A histidine on a loop, near a leucine and an exposed strand edge, marks this site on an SCP domain-containing protein from the Schistosomatidae, the blood flukes. The binder is a 73-residue miniprotein. Every structure and binding effect described here is computed, not measured.

Target sequence, possibly one domain of the protein: MGLSANTLNKEAIRAHNDLRALHGCPKIQYDSKLASDAQKWAENLAKKGYLQHSQADGYGENLAFQMSTAGASLKGHEATRNWYDEIKKHDFSGQNQPGTGHFTQVIWKSTKRAGFGAAKSSDGMKIYVVGRYKPAGNVIGRYAENVPRPKKAAPPVDEYNKKYTSESRCSIL

Starting binder: MDDDLEILIQDVLSPDARDSPGLRVRERSPDSVDLHFEDGTVRTLSLDPDDRTPPAEFRDEAGNEIFAVLRRR

In silico complex, binder last:
Amino acid sequence: MGLSANTLNKEAIRAHNDLRALHGCPKIQYDSKLASDAQKWAENLAKKGYLQHSQADGYGENLAFQMSTAGASLKGHEATRNWYDEIKKHDFSGQNQPGTGHFTQVIWKSTKRAGFGAAKSSDGMKIYVVGRYKPAGNVIGRYAENVPRPKKAAPPVDEYNKKYTSESRCSIL
Amino acid sequence: MDDDLEILIQDVLSPDARDSPGLRVRERSPDSVDLHFEDGTVRTLSLDPDDRTPPAEFRDEAGNEIFAVLRRR
Repeated sequence: MGLSANTLNKEAIRAHNDLRALHGCPKIQYDSKLASDAQKWAENLAKKGYLQHSQADGYGENLAFQMSTAGASLKGHEATRNWYDEIKKHDFSGQNQPGTGHFTQVIWKSTKRAGFGAAKSSDGMKIYVVGRYKPAGNVIGRYAENVPRPKKAAPPVDEYNKKYTSESRCSIL
Repeated sequence: MDDDLEILIQDVLSPDARDSPGLRVRERSPDSVDLHFEDGTVRTLSLDPDDRTPPAEFRDEAGNEIFAVLRRR
């Protein structure tokens, strides 16, 4: 049994739900079909060498990419936080917020299920992360009801990351 | 700390778009990368020696907004 896909999804879902709680949004649930499809798309991107959205009708989609000359690594909680940090430029009074769609999808109140995939390039220097969401967020005209203001600020990134280290996960359950 | 070059990119599908064109990242030099778009345009991102380079924000040919951060790790 491979555990890497399970780890990605457990970390991403946990991180989504921690951040959604800051906004009073319901938890999202893991969806294995969304995850399988996201994984297939991530593998396609890694093979092609392009960052590109799929034509995933009926789903929301977040993409993240990292290239590092020391070797790429982008974990589920890290991708989630990178998406969420668009909150810094989000206008909660607006009906549309171009350029914050990753953040708004992360916390989209009516989104119920999500699944994640990731794949590296053959040289290990690039990683592509794909998140898929159902129902899709980022519906024009529905931002105010689905993107509530946060009740608490997210912790600083380094404190946030500590919650998801293997050491933290090995603490008493 | 390593002198590794890192780029992070996020690509958000515009509410008005149905897809996105492909974006390819290529290492250009120890402190720069090129972003290649399907229409043939190339955008170079370079580290500022003073480490004052803000995140780069631009649109692809379909109008999707791209957010990129280039940094030394």

The binder's first strand runs along the target's Phe65 and Met67, then past the target's His53 and His102. Its second strand pairs with the target's Leu51. Each step mutates the binder and is compared with the baseline, the best design so far.

## Step 1: Position 24

The binder's Arg24 lies against the target's Tyr50 and hydrogen bonds to the backbone of its Lys48. What does leucine in place of Arg24 do?

Prediction: Affinity falls, and the baseline stays. Leucine still meets Tyr50 but has no side-chain donor for the Lys48 backbone, which probably explains the loss.

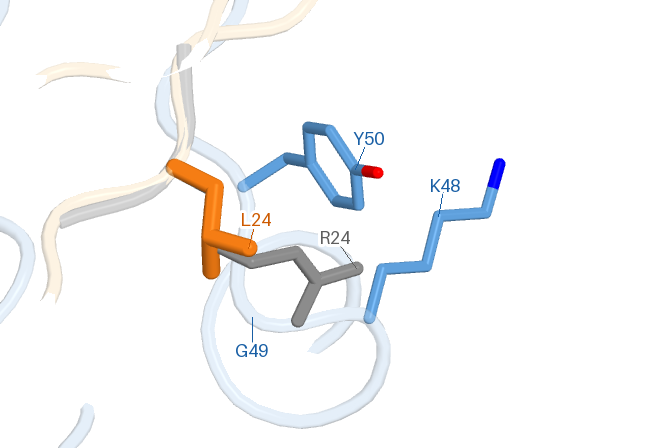
Leucine in place of Arg24 near the target's Lys48 and Tyr50, with the old side chain gray, the new one orange and target residues blue. Only one of the repeated predictions is pictured each time, with dashes for its possible hydrogen bonds; the description keeps to bonds found in a majority of the models.

## Step 2: Position 11

Asp11 uses its backbone to hydrogen bond to the target's His53 and His102. How does tyrosine in place of Asp11 fare?

Prediction: Affinity rises sharply, and this becomes the baseline. Tyrosine keeps those bonds and settles against the target's Leu51, Gln52 and His53, added surface that plausibly helps. The binder's Gln10 and Arg24 also gain hydrogen bonds, to the target's Glu86 and Gly49 backbone respectively.

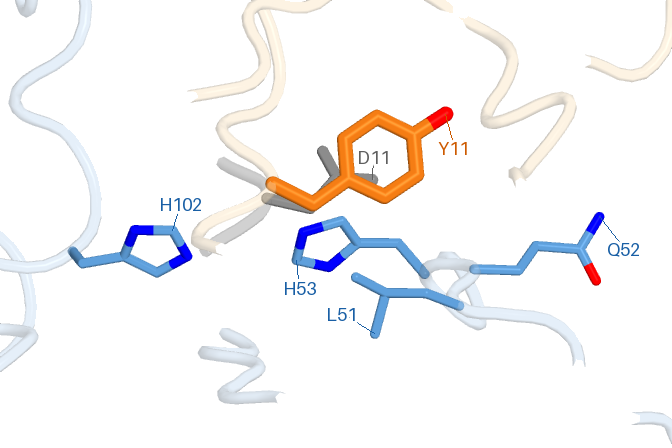
Tyrosine in place of Asp11, with the target's Leu51, Gln52, His53 and His102.

## Step 3: Position 57

In this baseline, Glu57 only grazes the target's Lys89. What follows from alanine in place of Glu57?

Prediction: The mutation is very harmful and is dropped. Alanine makes no lasting target contact. Glu57 forms a salt bridge with Lys89 in the starting model, so the opposite charges may matter even at a distance.

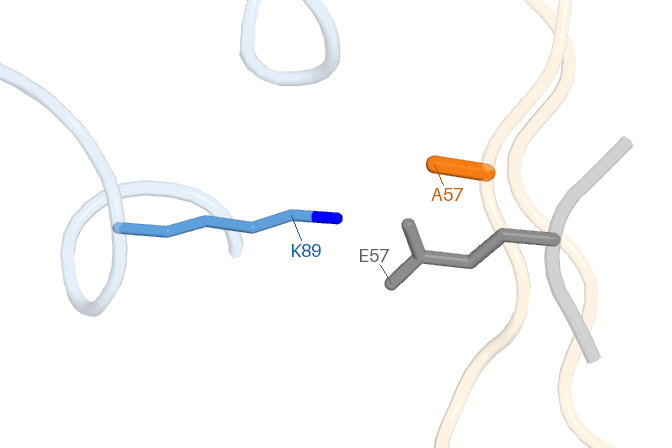
Alanine in place of Glu57, with the target's Lys89.

## Step 4: Positions 5, 13, 65 and 67

Leu5 bonds through its backbone to the target's Thr69, and Leu13 rests on the target's His53. Glu65 brushes the target's Pro98 and Gly99, while Phe67 leans on its Lys89. What happens with arginine in place of Leu5, methionine in place of Leu13, isoleucine in place of Glu65 and leucine in place of Phe67?

Prediction: Affinity is far lower, so the baseline holds. The binder cannot be placed reliably on the target, leaving no contacts to interpret and no single mutation to blame.

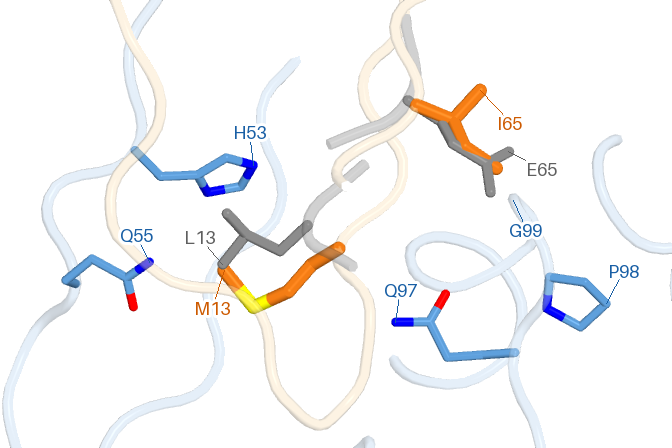
Methionine in place of Leu13 and isoleucine in place of Glu65, overlaid on the earlier pose near the target's His53, Pro98 and Gly99.

## Step 5: Positions 10, 24, 38 and 65

Gln10 touches the target's Asn82 and His102 and bonds to its Glu86. Arg24 bonds to the target's Lys48 and Gly49 backbone, Glu38 bonds to its Tyr50, and Glu65 skims its Pro98 and Gly99. What about histidine in place of Gln10, lysine in place of both Arg24 and Glu38, and methionine in place of Glu65?

Prediction: The set greatly diminishes binding and is discarded. The model finds no dependable binding arrangement. Disturbing several hydrogen-bonding side chains at once may be responsible, but their effects cannot be separated.

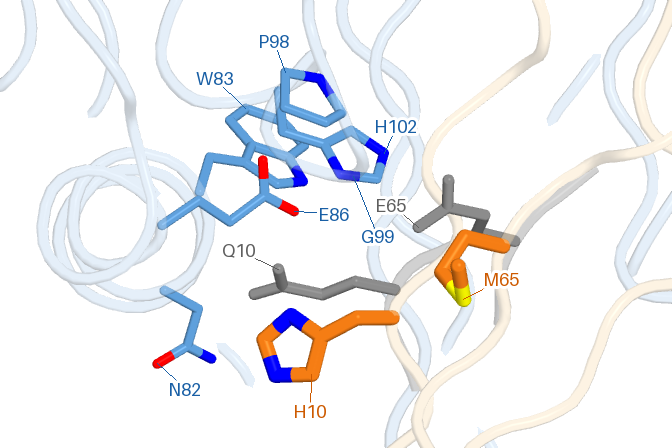
Histidine in place of Gln10 and methionine in place of Glu65, overlaid on the earlier pose near the target's Asn82, Glu86, Pro98 and His102.

## Step 6: Position 13

Leu13 sits against the ring of the target's His53. What is the effect of asparagine in place of Leu13?

Prediction: Affinity drops steeply, and leucine stays. Asparagine still reaches His53, and the binder's Asp4 gains a bond to the target's Thr69. The contacts alone do not explain the drop, though a small polar amide may cover the ring less well.

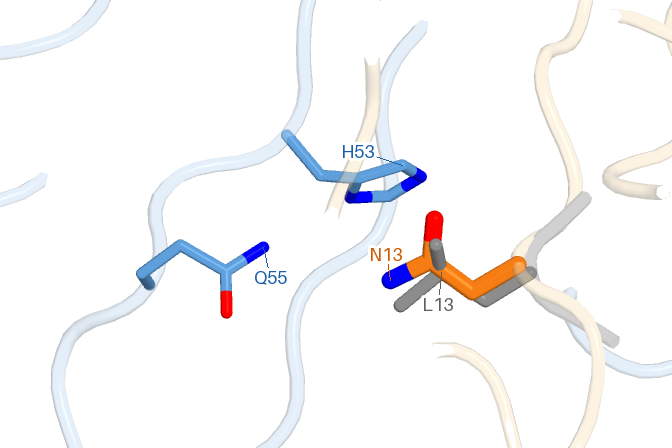
Asparagine in place of Leu13, with the target's His53 and Gln55.

## Step 7: Position 38

Glu38 hydrogen bonds to the target's Tyr50. Does glutamine in place of Glu38 change anything?

Prediction: The mutation is harmless but no real gain, so the baseline is unchanged. Glutamine makes only faint contact with Tyr50, suggesting that this bond and charge contribute little here.

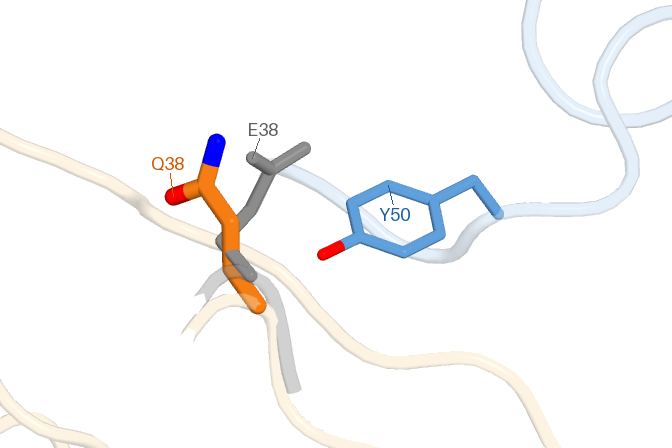
Glutamine in place of Glu38, with the target's Tyr50.

## Step 8: Position 21

The backbone of Pro21 hydrogen bonds to the target's Gln52. Where does serine in place of Pro21 lead?

Prediction: Affinity is much lower, and proline is retained. Serine only brushes the target's Leu51 and Gln52, and the binder's Ser20 also loses its backbone bond to Gln52. Proline's rigid ring probably holds this loop in shape.

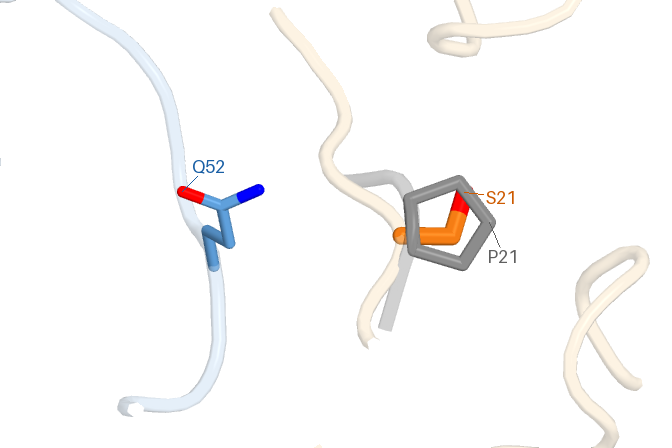
Serine in place of Pro21, with the target's Gln52.

## Step 9: Positions 4, 13, 20 and 67

Asp4 touches the target's Ala70, Leu13 its His53 and Phe67 its Lys89, while Ser20 bonds to its Gln52 and His53. What comes of proline in place of Asp4, aspartate in place of Leu13, alanine in place of Ser20 and tyrosine in place of Phe67?

Prediction: Together they are very harmful, and none is kept. Pro4 still meets Ala70, and Asp13 adds bonds to the target's Glu61 and Asn138. However, Ala20 loses serine's bonds, Tyr67 hardly reaches Lys89, and the binder's Tyr11 leaves Gln52. A polar residue at position 13 may contribute, as in step 6.

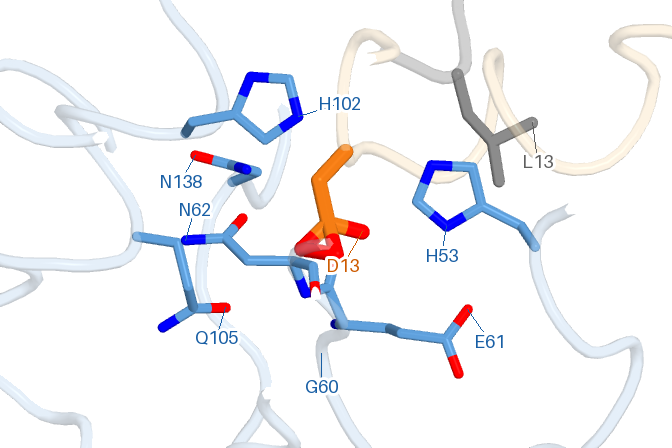
Aspartate in place of Leu13, with the old binder overlaid on the new pose near the target's His53, Glu61 and Asn138.

## Step 10: Positions 27, 57, 65 and 73

Glu27 lightly touches the target's Met67, Thr69 and Met125, Glu57 its Lys89, and Glu65 its Pro98 and Gly99. Arg73 bonds to the target's Ser68. What results from serine in place of Glu27, tyrosine in place of Glu57, leucine in place of Glu65 and glutamine in place of Arg73?

Prediction: Affinity falls a long way, leaving the baseline as it is. Tyr57 lies against Lys89 and bonds to it, Ser27 and Leu65 remain marginal, and Gln73 loses Ser68. Removing the charge at position 57 is one possible cause, consistent with step 3.

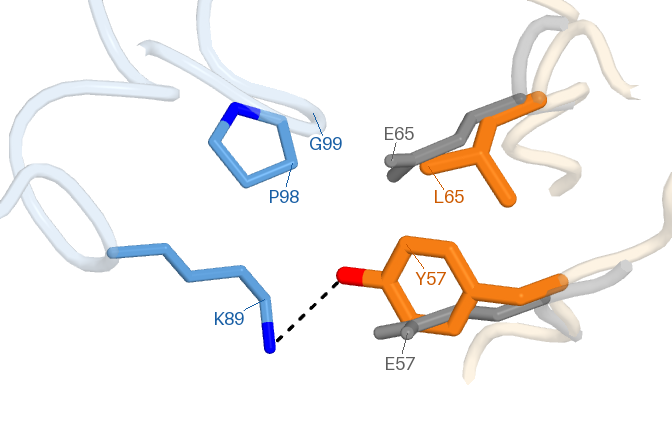
Leucine in place of Glu65 and tyrosine in place of Glu57, with the target's Lys89, Pro98 and Gly99.

## Step 11: Position 23

Leu23 pairs backbone to backbone with the target's Leu51 and also nestles against it. How does glutamate in place of Leu23 perform?

Prediction: It strongly diminishes binding and is set aside. No trustworthy complex emerges. A charge is probably costly in this nonpolar spot, although shape may matter too.

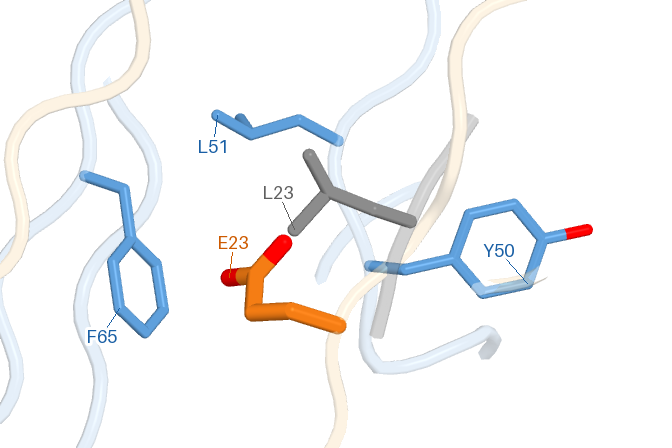
Glutamate in place of Leu23, with the target's Tyr50, Leu51 and Phe65.

## Step 12: Position 23 again

With the same leucine against the target's Leu51, what does valine in place of Leu23 do?

Prediction: Affinity is again far lower, and Leu23 remains. The binder's placement is uncertain here too. Valine is nonpolar but shorter and branched nearer the backbone, so the position seems to need leucine's reach and shape.

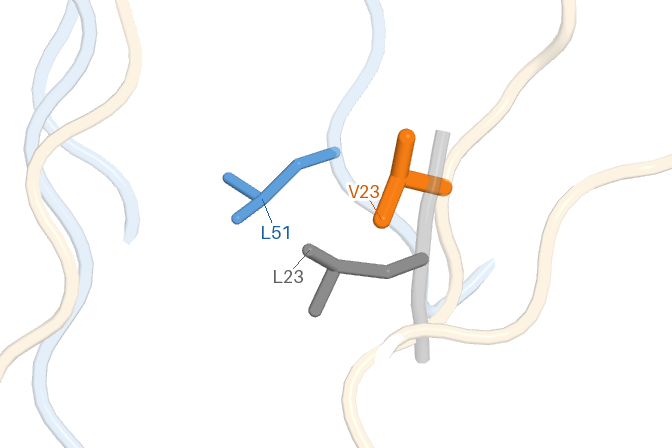
Valine in place of Leu23, with the target's Leu51.

## Step 13: Positions 11, 16, 51 and 61

Tyr11 covers the target's Leu51, Gln52 and His53, and Asp16 grazes its Ile140. The binder's Asp51 and Glu61 have no regular target contact. What happens with aspartate in place of Tyr11, glutamate in place of Asp16, asparagine in place of Asp51 and alanine in place of Glu61?

Prediction: The combination boosts binding and becomes the baseline. Asp11 keeps the backbone bonds to both target histidines, adds a bond to His53 and pairs with the target's Leu63 backbone. The binder's Leu13 pairs with the target's Glu61, and Val12 meets its Asn62, while Asp4 and Leu5 let go of its Ala70 and Thr69.

Glu16 still only grazes Ile140, and Asn51 and Ala61 stay clear of the target. The shifted strand pairing may explain the gain, but no single mutation can be credited. Aspartate is also the starting residue at position 11, so what suits that position seems to depend on the rest of the binder.

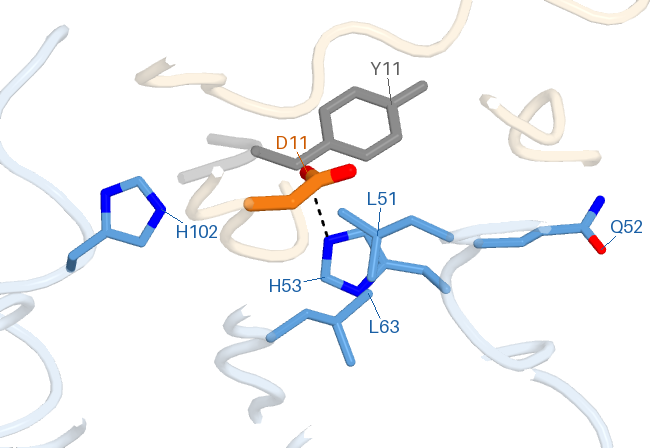
Aspartate in place of Tyr11, with the target's Leu51, His53, Leu63 and His102.

## Step 14: Position 55

Pro55 has no sustained contact with the target. What is the effect of serine in place of Pro55?

Prediction: The mutation is very harmful, so proline stays. Serine makes no contact either, yet the interface shifts: Leu5 regains the target's Thr69, while Val12, Leu13 and Glu38 lose contacts with its Asn62, Glu61 and Gln52. The effect is presumably indirect, perhaps through a looser binder loop.

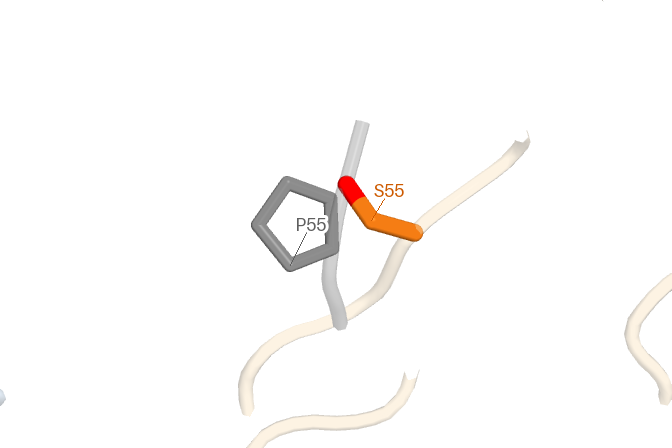
Serine in place of Pro55, with no target residue near enough to draw.

## Step 15: Position 57 again

Glu57 now forms a salt bridge with the target's Lys89. How does alanine in place of Glu57 fare in this baseline?

Prediction: Affinity falls sharply, and glutamate is kept. The salt bridge disappears, and Val12, Leu13 and Glu38 lose contacts, although Phe67 reaches the target's Gly99. The same result in two backgrounds suggests that the charge pair helps position the binder.

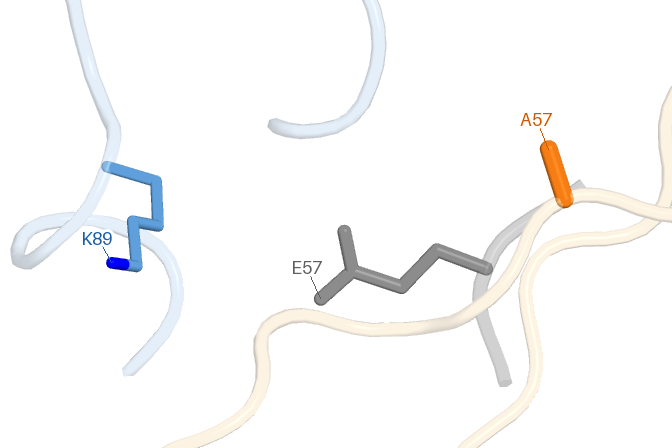
Alanine in place of Glu57, with the target's Lys89.

## Step 16: Positions 2, 5, 59 and 65

Asp2 brushes the target's Thr69, Leu5 its Met67 and Ser68, and Arg59 its Pro98 and Gly99. Glu65 bonds to the target backbone at Gly99, Thr100 and Gly101, close to the like charge of the target's Glu86. What about serine in place of Asp2, alanine in place of Leu5, isoleucine in place of Arg59 and aspartate in place of Glu65?

Prediction: Affinity is much lower, and the baseline stands. Ser2 gains a backbone bond to Thr69, Ala5 stays marginal, and Ile59 loses contact. Asp65 keeps only the Gly99 bond, while Val12 and Glu38 lose contacts. Aspartate may be too short, though this step does not isolate it.

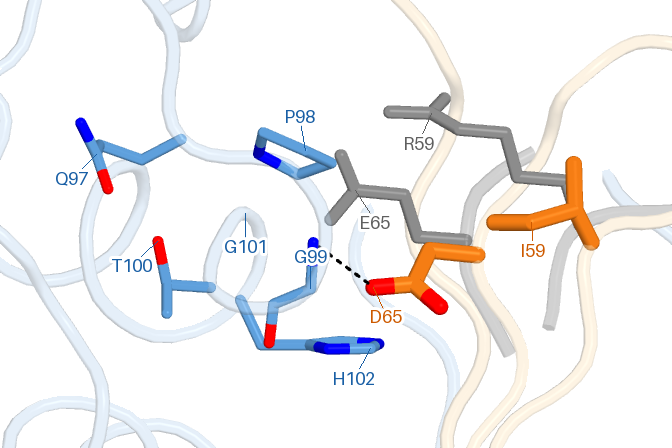
Aspartate in place of Glu65 and isoleucine in place of Arg59, with the target's Pro98, Gly99, Thr100 and Gly101.

## What the target wants

The best design comes from step 13. Its interface is modelled with confidence, and its predicted affinity is far higher than the starting binder's. Position 11 is aspartate again, so it differs from the start only at Glu16, Asn51 and Ala61, none of which makes firm target contact.

Final binder: MDDDLEILIQDVLSPEARDSPGLRVRERSPDSVDLHFEDGTVRTLSLDPDNRTPPAEFRDAAGNEIFAVLRRR

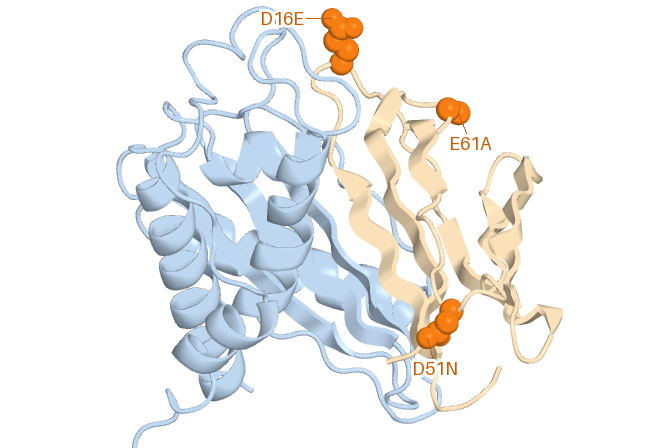
The final complex, with the target pale blue, the binder pale orange and side chains that differ from the start as orange spheres.

The predictions favor a binder strand that pairs with the target's Glu61, Leu63, Phe65 and Met67. Nonpolar Ile7, Ile9 and Val25 cover the target's Phe65 and Met67, while Gln10 and Val12 meet its His102, although none of these is varied alone. Position 11 bonds to both histidines and accepts aspartate or tyrosine, depending on context.

Single mutations support leucine at binder position 23 against the target's Leu51, leucine at 13 against its His53, arginine at 24 reaching its Lys48 backbone, and glutamate at 57 opposite its Lys89. Glutamate at 65 seems suited to the target's Gly99 to Gly101 backbone, though it is only changed in combinations. Position 38 tolerates glutamine.

The predictions argue against shortening or charging Leu23, making position 13 polar, removing the charge at 57, and putting serine in place of Pro21 or Pro55, even though Pro55 lies away from the target.